# Designing a minibinder for an ArsR family regulator

The target is an ArsR family transcriptional regulator from Thermoprotei, possibly a single domain of it.

Target sequence: MTSNIKKDFIERVLSSPGRYRVLKYLLINGGGNINKISRELDLSYSLVKKYLEEMISVGIVEEIRLGRTRYFTPVWTDPRLRILKELIDSEREE

The site spans helical surfaces near both ends of this sequence, mixing hydrophobic and charged side chains. An 86-residue minibinder meets it through its second and third helices.

Starting binder: MTFSEELDELAKKLNESERNSLNFLRELGLNFRRMVSRAKSEEKIKKLERLQRALIFSILEEFSEEVRKPLEKVFDKEFEEVLAAQ

In silico complex, binder last:
Amino acid sequence: MTSNIKKDFIERVLSSPGRYRVLKYLLINGGGNINKISRELDLSYSLVKKYLEEMISVGIVEEIRLGRTRYFTPVWTDPRLRILKELIDSEREE
Amino acid sequence: MTFSEELDELAKKLNESERNSLNFLRELGLNFRRMVSRAKSEEKIKKLERLQRALIFSILEEFSEEVRKPLEKVFDKEFEEVLAAQ
Repeated sequence: MTSNIKKDFIERVLSSPGRYRVLKYLLINGGGNINKISRELDLSYSLVKKYLEEMISVGIVEEIRLGRTRYFTPVWTDPRLRILKELIDSEREE
Repeated sequence: MTFSEELDELAKKLNESERNSLNFLRELGLNFRRMVSRAKSEEKIKKLERLQRALIFSILEEFSEEVRKPLEKVFDKEFEEVLAAQ
């Protein structure tokens, strides 16, 4: 038995700078929609959409409908996301 | 051997996905050293160690035991060395 299942978080979130940048954006801002994330990170709409869908499939991002806007938020009950958020905040305080 | 050199040696045993994950862990380790060097208090340093250790070791649990244990030793050593330099 390999650890392929155990690597979904790593592979779908941490395997590239682009994926991590999207996650970091959500952690800092509390969420976002595809267009704003695409614009602020200078990533195509389709790429941001793909990354968000990967993170939803792993269970660390949740989509919420706000009227006609697709809004994406971190699943704050994941302890790794809370730790990562605290590390990001600690770096920004310095 | 340096922290990065020890990771490079262990990387020879990893598949491509595991090597990508190790690259992220390497950046976390280097980030720990950087953040500790800028920290202004022992309280901040202890907080950084606790948070970084918790994150890194939780990610290391996703590796096989053959690779995980050697990696844990490398990170334990790095944490000890960074803290001793303070």

All structures and outcomes here are computed predictions, and real binding may differ. Each replacement alters the binder and is judged against the working design, the best so far.

## 1. Glu62Gln

Problem: Does Glu62Gln leave affinity intact?

Solution: No, predicted affinity drops. Glu62, in helix 3, rests against target Ile10 and forms a salt bridge with target Arg80. Glutamine is similar in size but neutral, and the binder's placement becomes uncertain, suggesting that the charge matters.

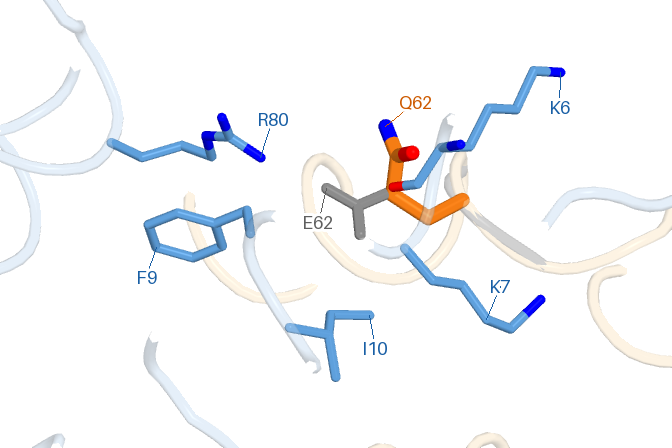
Glu62Gln overlaid on the earlier pose near target Ile10 and Arg80, with the old side chain gray, the new orange and target residues blue. Dashes in these pictures mark polar contacts in a single prediction; the text counts only contacts that most of the models share.

## 2. Glu18Asn, Arg34His, Glu62Gly

Problem: How do Glu18Asn, Arg34His and Glu62Gly together affect recognition?

Solution: Predicted recognition suffers. Glu18 has no steady partner, but Arg34 in helix 2 pairs with target Glu91, and Glu62 with target Arg80. Removing both charges may explain the unsettled pose, though no replacement is isolated.

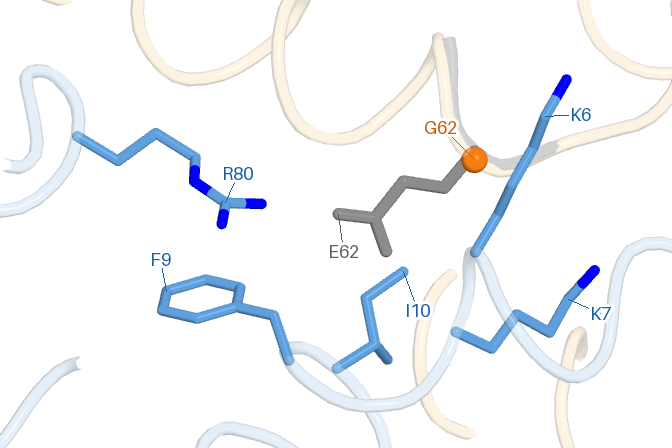
Glu62Gly overlaid on the earlier pose near target Ile10 and Arg80.

## 3. Phe24Gln

Problem: Does Phe24Gln hold the target more firmly than the working design does?

Solution: No, less firmly, the model predicts. Phe24, in helix 2, lies against target Leu14 and Tyr20. Polar glutamine probably suits this hydrophobic patch poorly, and no reliable pose emerges.

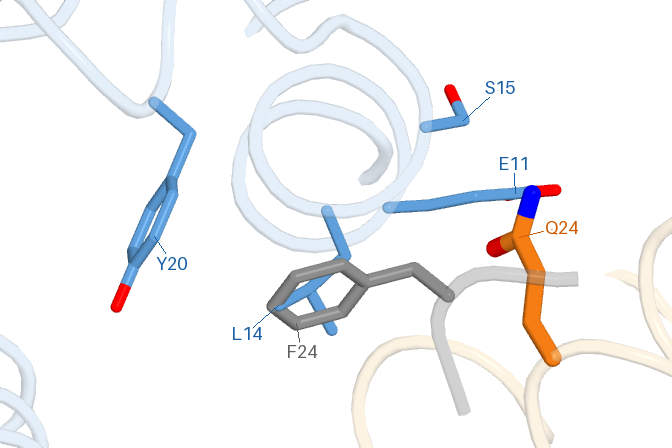
Phe24Gln near target Leu14 and Tyr20.

## 4. Leu55Val

Problem: Tighter or looser binding after Leu55Val?

Solution: Looser, as modelled. Leu55, in helix 3, touches target Leu87. Valine is shorter and less favorable in helices; either could explain why the docking becomes uncertain.

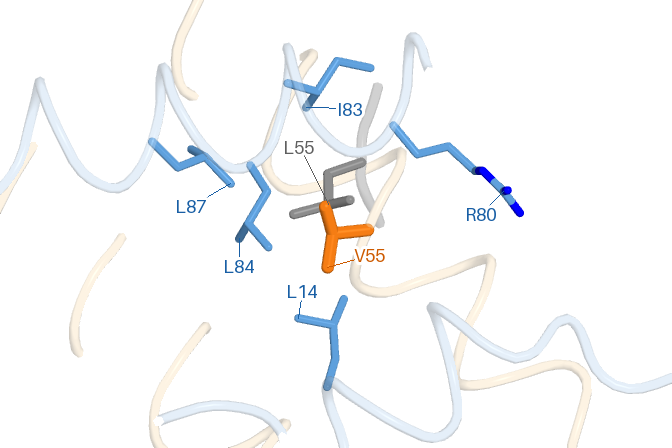
Leu55Val near target Leu84 and Leu87.

## 5. Glu62Lys

Problem: Should I prioritize Glu62Lys when choosing binders to make?

Solution: No, predicted binding falls. Lysine puts a positive charge where glutamate pairs with target Arg80. Repulsion plausibly adds to the loss of that bridge, and the pose is unresolved.

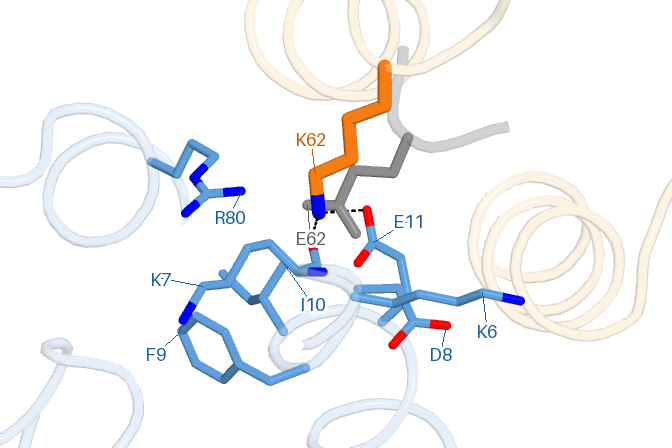
Glu62Lys near target Ile10 and Arg80.

## 6. Glu18Leu

Problem: Should I expect Glu18Leu to change binding?

Solution: Yes, predicted binding worsens. The model cannot place this variant reliably, yet Glu18, in helix 2, has no steady target contact to lose. The contacts leave this unexplained.

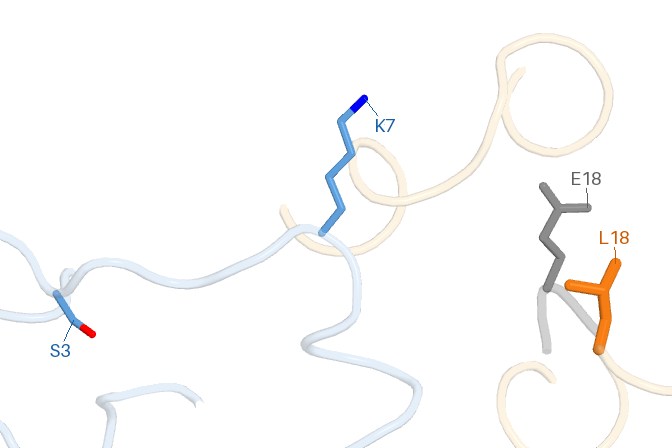
Glu18Leu near target Ser3 and Lys7.

## 7. Ser21Ala

Problem: Does Ser21Ala leave affinity intact?

Solution: Predicted affinity actually rises greatly. Ser21, in helix 2, touches target Ile10; alanine also reaches Leu14. Binder Leu55 gains target Arg80 and Leu84, and Glu62 hydrogen-bonds to the backbone of target Phe9, although Ile59 loses target Ile10. Shedding a hydroxyl probably lets the hydrophobic surfaces settle together. This becomes the working design.

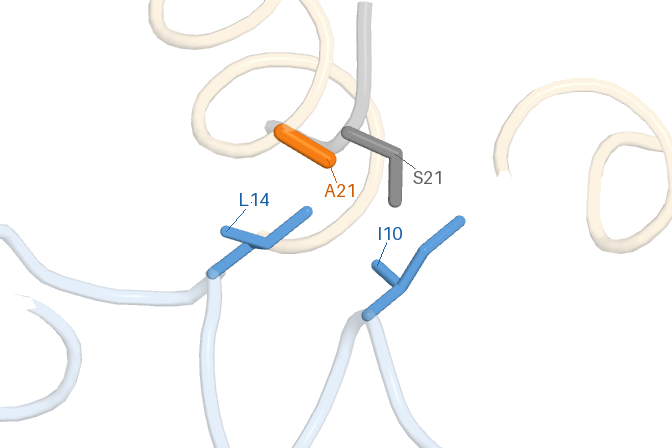
Ser21Ala near target Ile10 and Leu14.

## 8. Leu51Phe

Problem: How does Leu51Phe affect recognition?

Solution: Predicted recognition suffers badly. Leu51, in helix 3, fits against target Ile83, Glu86 and Leu87. The rigid, larger ring may fit poorly there, and no dependable pose remains.

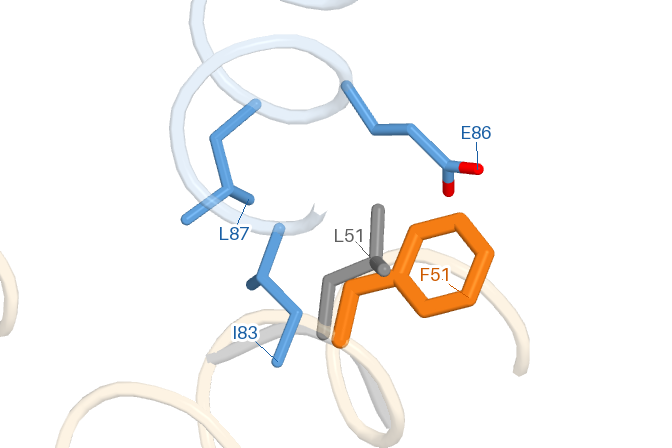
Leu51Phe overlaid on the earlier pose near target Ile83, Glu86 and Leu87.

## 9. Ser58Glu

Problem: Is the target held more firmly after Ser58Glu?

Solution: No, far less firmly in the prediction. Ser58, in helix 3, hydrogen-bonds to target Arg80, including through the backbone. Glutamate merely rests against Arg80, forming no salt bridge. It may be too long for the original geometry.

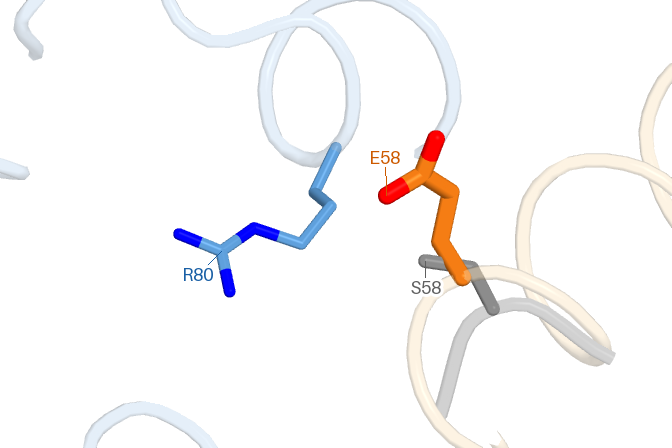
Ser58Glu beside target Arg80.

## 10. Glu16Asp, Ser17Ala, Gln52His

Problem: Tighter or looser after Glu16Asp, Ser17Ala and Gln52His?

Solution: Tighter, the model predicts. Position 16 has no steady contact before or after. Position 17, in helix 2, trades a hydrogen bond to target Glu11 for packing against Ser15. His52, like glutamine, touches target Leu87. No single replacement can be credited; all three enter the working design.

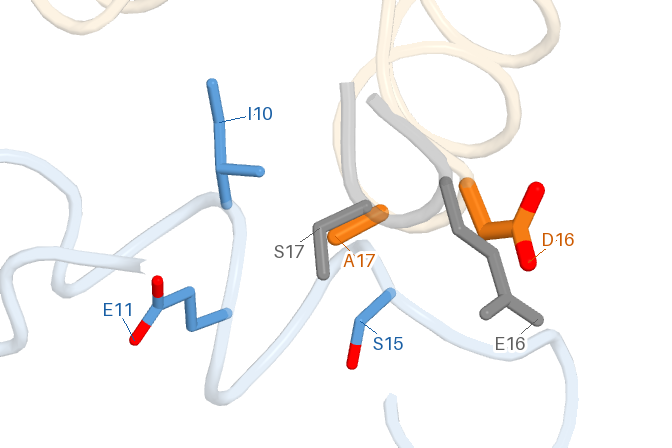
Ser17Ala and Glu16Asp near target Glu11 and Ser15.

## 11. Ala17Gly, Leu28Phe, Glu62Arg

Problem: Should I prioritize Ala17Gly with Leu28Phe and Glu62Arg?

Solution: No, predicted binding falls sharply, and the pose is uncertain. Ala17 touches target Ser15, while Leu28 only grazes target Leu87. Glu62 now hydrogen-bonds to the target backbone at Asp8, Phe9 and Ile10, besides pairing with Arg80. Reversing its charge is a likely culprit, but the other replacements may contribute.

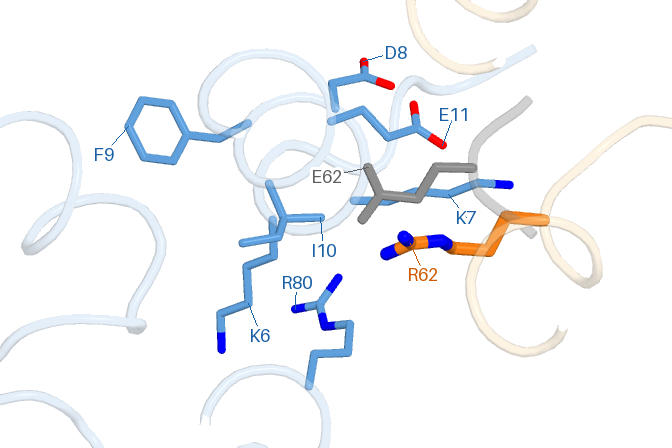
Glu62Arg near target Asp8, Phe9, Ile10 and Arg80.

## 12. Asn20Phe

Problem: Should I expect Asn20Phe to change binding?

Solution: Yes, predicted binding is much worse. Asn20, in helix 2, hydrogen-bonds to the backbone of target Ser15. Phenylalanine touches target Ser15, Ser16 and Pro17 but cannot make that bond, and binder Leu55 loses target Leu84. Wider contact apparently fails to compensate.

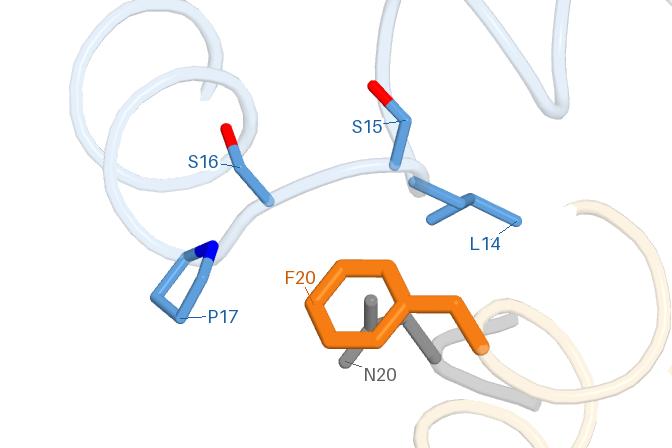
Asn20Phe near target Ser15, Ser16 and Pro17.

## 13. Asn20Gly, Arg38Phe, Leu51Phe

Problem: Do Asn20Gly, Arg38Phe and Leu51Phe leave affinity intact?

Solution: No, predicted affinity drops steeply. Gly20 lacks the bond to target Ser15, Phe51 loses target Ile83, and position 38 only brushes target Glu94 either way. Binder Ala17 gains target Glu11, but Glu18 loses a salt bridge to target Lys7, and Ser58 its packing against target Arg80. Leu51Phe is unfavorable alone, though the damage here may be shared.

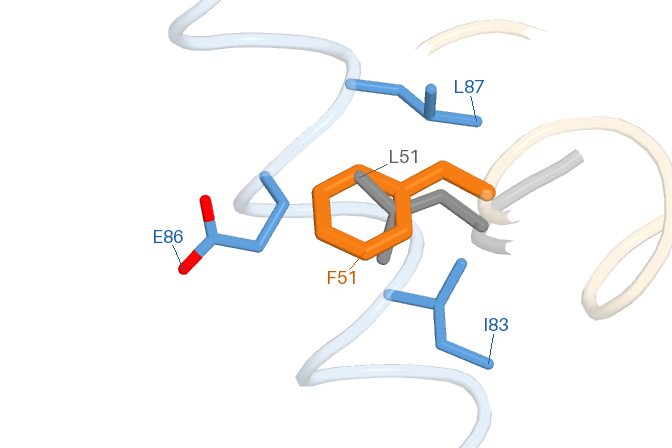
Leu51Phe near target Ile83, Glu86 and Leu87.

## 14. Met35Arg

Problem: How does Met35Arg affect recognition?

Solution: Predicted recognition improves. Met35, in helix 2, simply touches target Ser90. Arginine hydrogen-bonds to Ser90 and the Leu87 backbone, lies against Glu91 and forms a salt bridge with Glu94. Binder Lys47 also pairs with target Glu86, and Lys44 gains packing against target Glu94. A long, positive side chain seems well suited to this acidic stretch. Arg35 joins the working design.

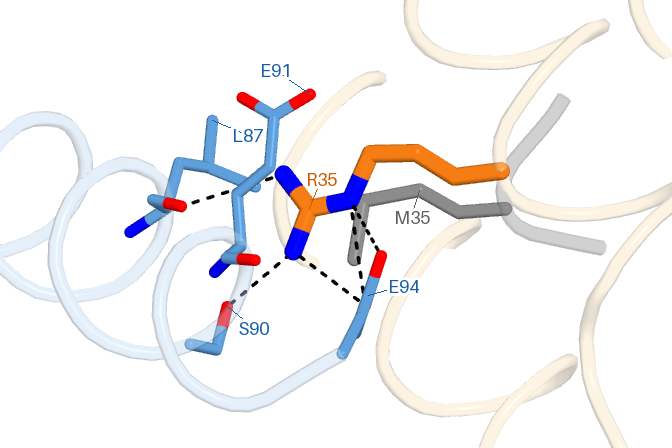
Met35Arg near target Leu87, Ser90, Glu91 and Glu94.

## 15. Phe24Glu, Leu48Pro, His52Glu

Problem: Do Phe24Glu, Leu48Pro and His52Glu give a firmer hold?

Solution: No, the predicted hold is far weaker, with no trustworthy pose. Charges replace side chains touching target Leu14 and Tyr20 (Phe24) and Leu87 (His52). Leu48 scarcely reaches target Glu94, but proline could distort helix 3. Any of these might be responsible.

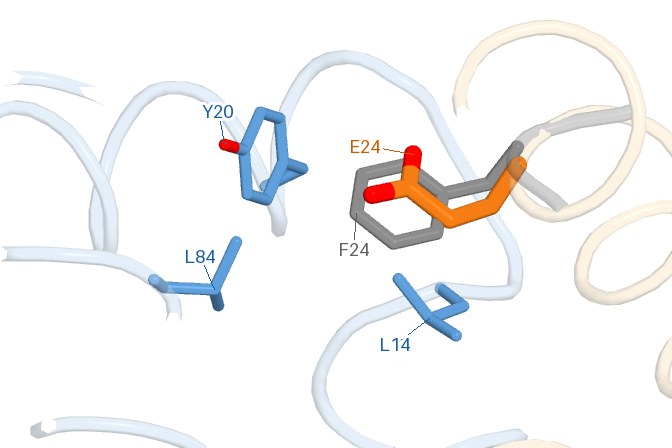
Phe24Glu overlaid on the earlier pose near target Leu14 and Tyr20.

## 16. Lys47Arg

Problem: Tighter or looser after Lys47Arg?

Solution: Neither, really, as modelled. Both side chains reach from helix 3 to touch target Glu86 and form a salt bridge, so either positive residue seems adequate. The working design keeps lysine.

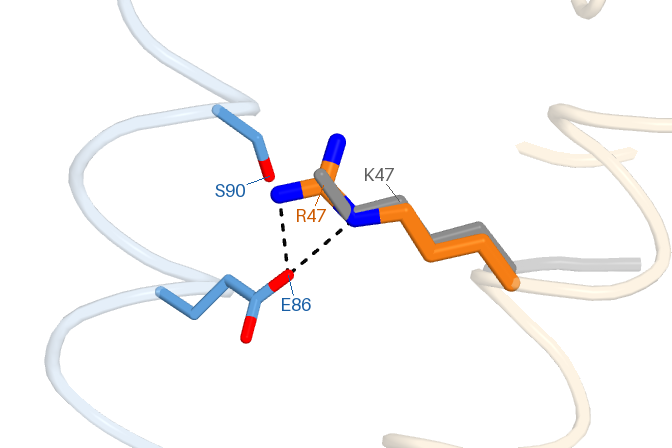
Lys47Arg near target Glu86 and Ser90.

## What this target wants

The best design carries Glu16Asp, Ser17Ala, Ser21Ala, Met35Arg and Gln52His. It has a confidently modelled interface and is predicted to bind far better than the start.

Final binder: MTFSEELDELAKKLNDAERNALNFLRELGLNFRRRVSRAKSEEKIKKLERLHRALIFSILEEFSEEVRKPLEKVFDKEFEEVLAAQ

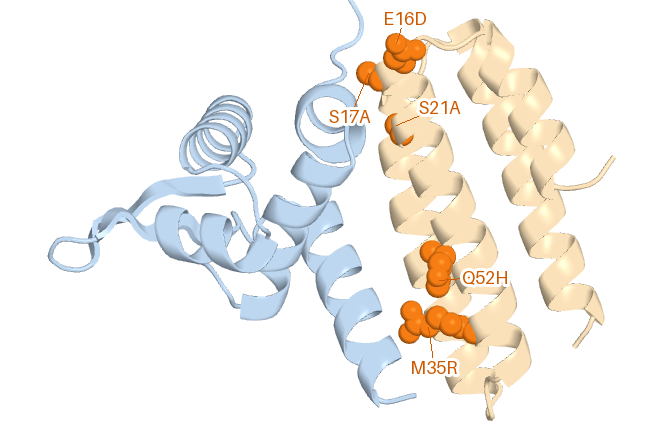
The final complex, with the target pale blue, the binder pale orange and side chains that differ from the start as orange spheres.

The predictions favor a closely fitted hydrophobic center: small Ala21 against target Ile10 and Leu14, aromatic Phe24 against target Leu14 and Tyr20, and leucines at binder positions 51 and 55 against the helix bearing target Ile83, Leu84 and Leu87.

Around it, they favor specific polar partners. Binder Glu62 and Ser58 engage target Arg80, and Asn20 bonds to the backbone of target Ser15. Positive side chains at binder positions 34, 35, 44 and 47 meet target Glu86, Glu91 and Glu94.

They disfavor removing or reversing the binder's charge at 62, polar residues at 24, phenylalanine at 20 or 51, valine at 55, glutamate at 58 and leucine at 18.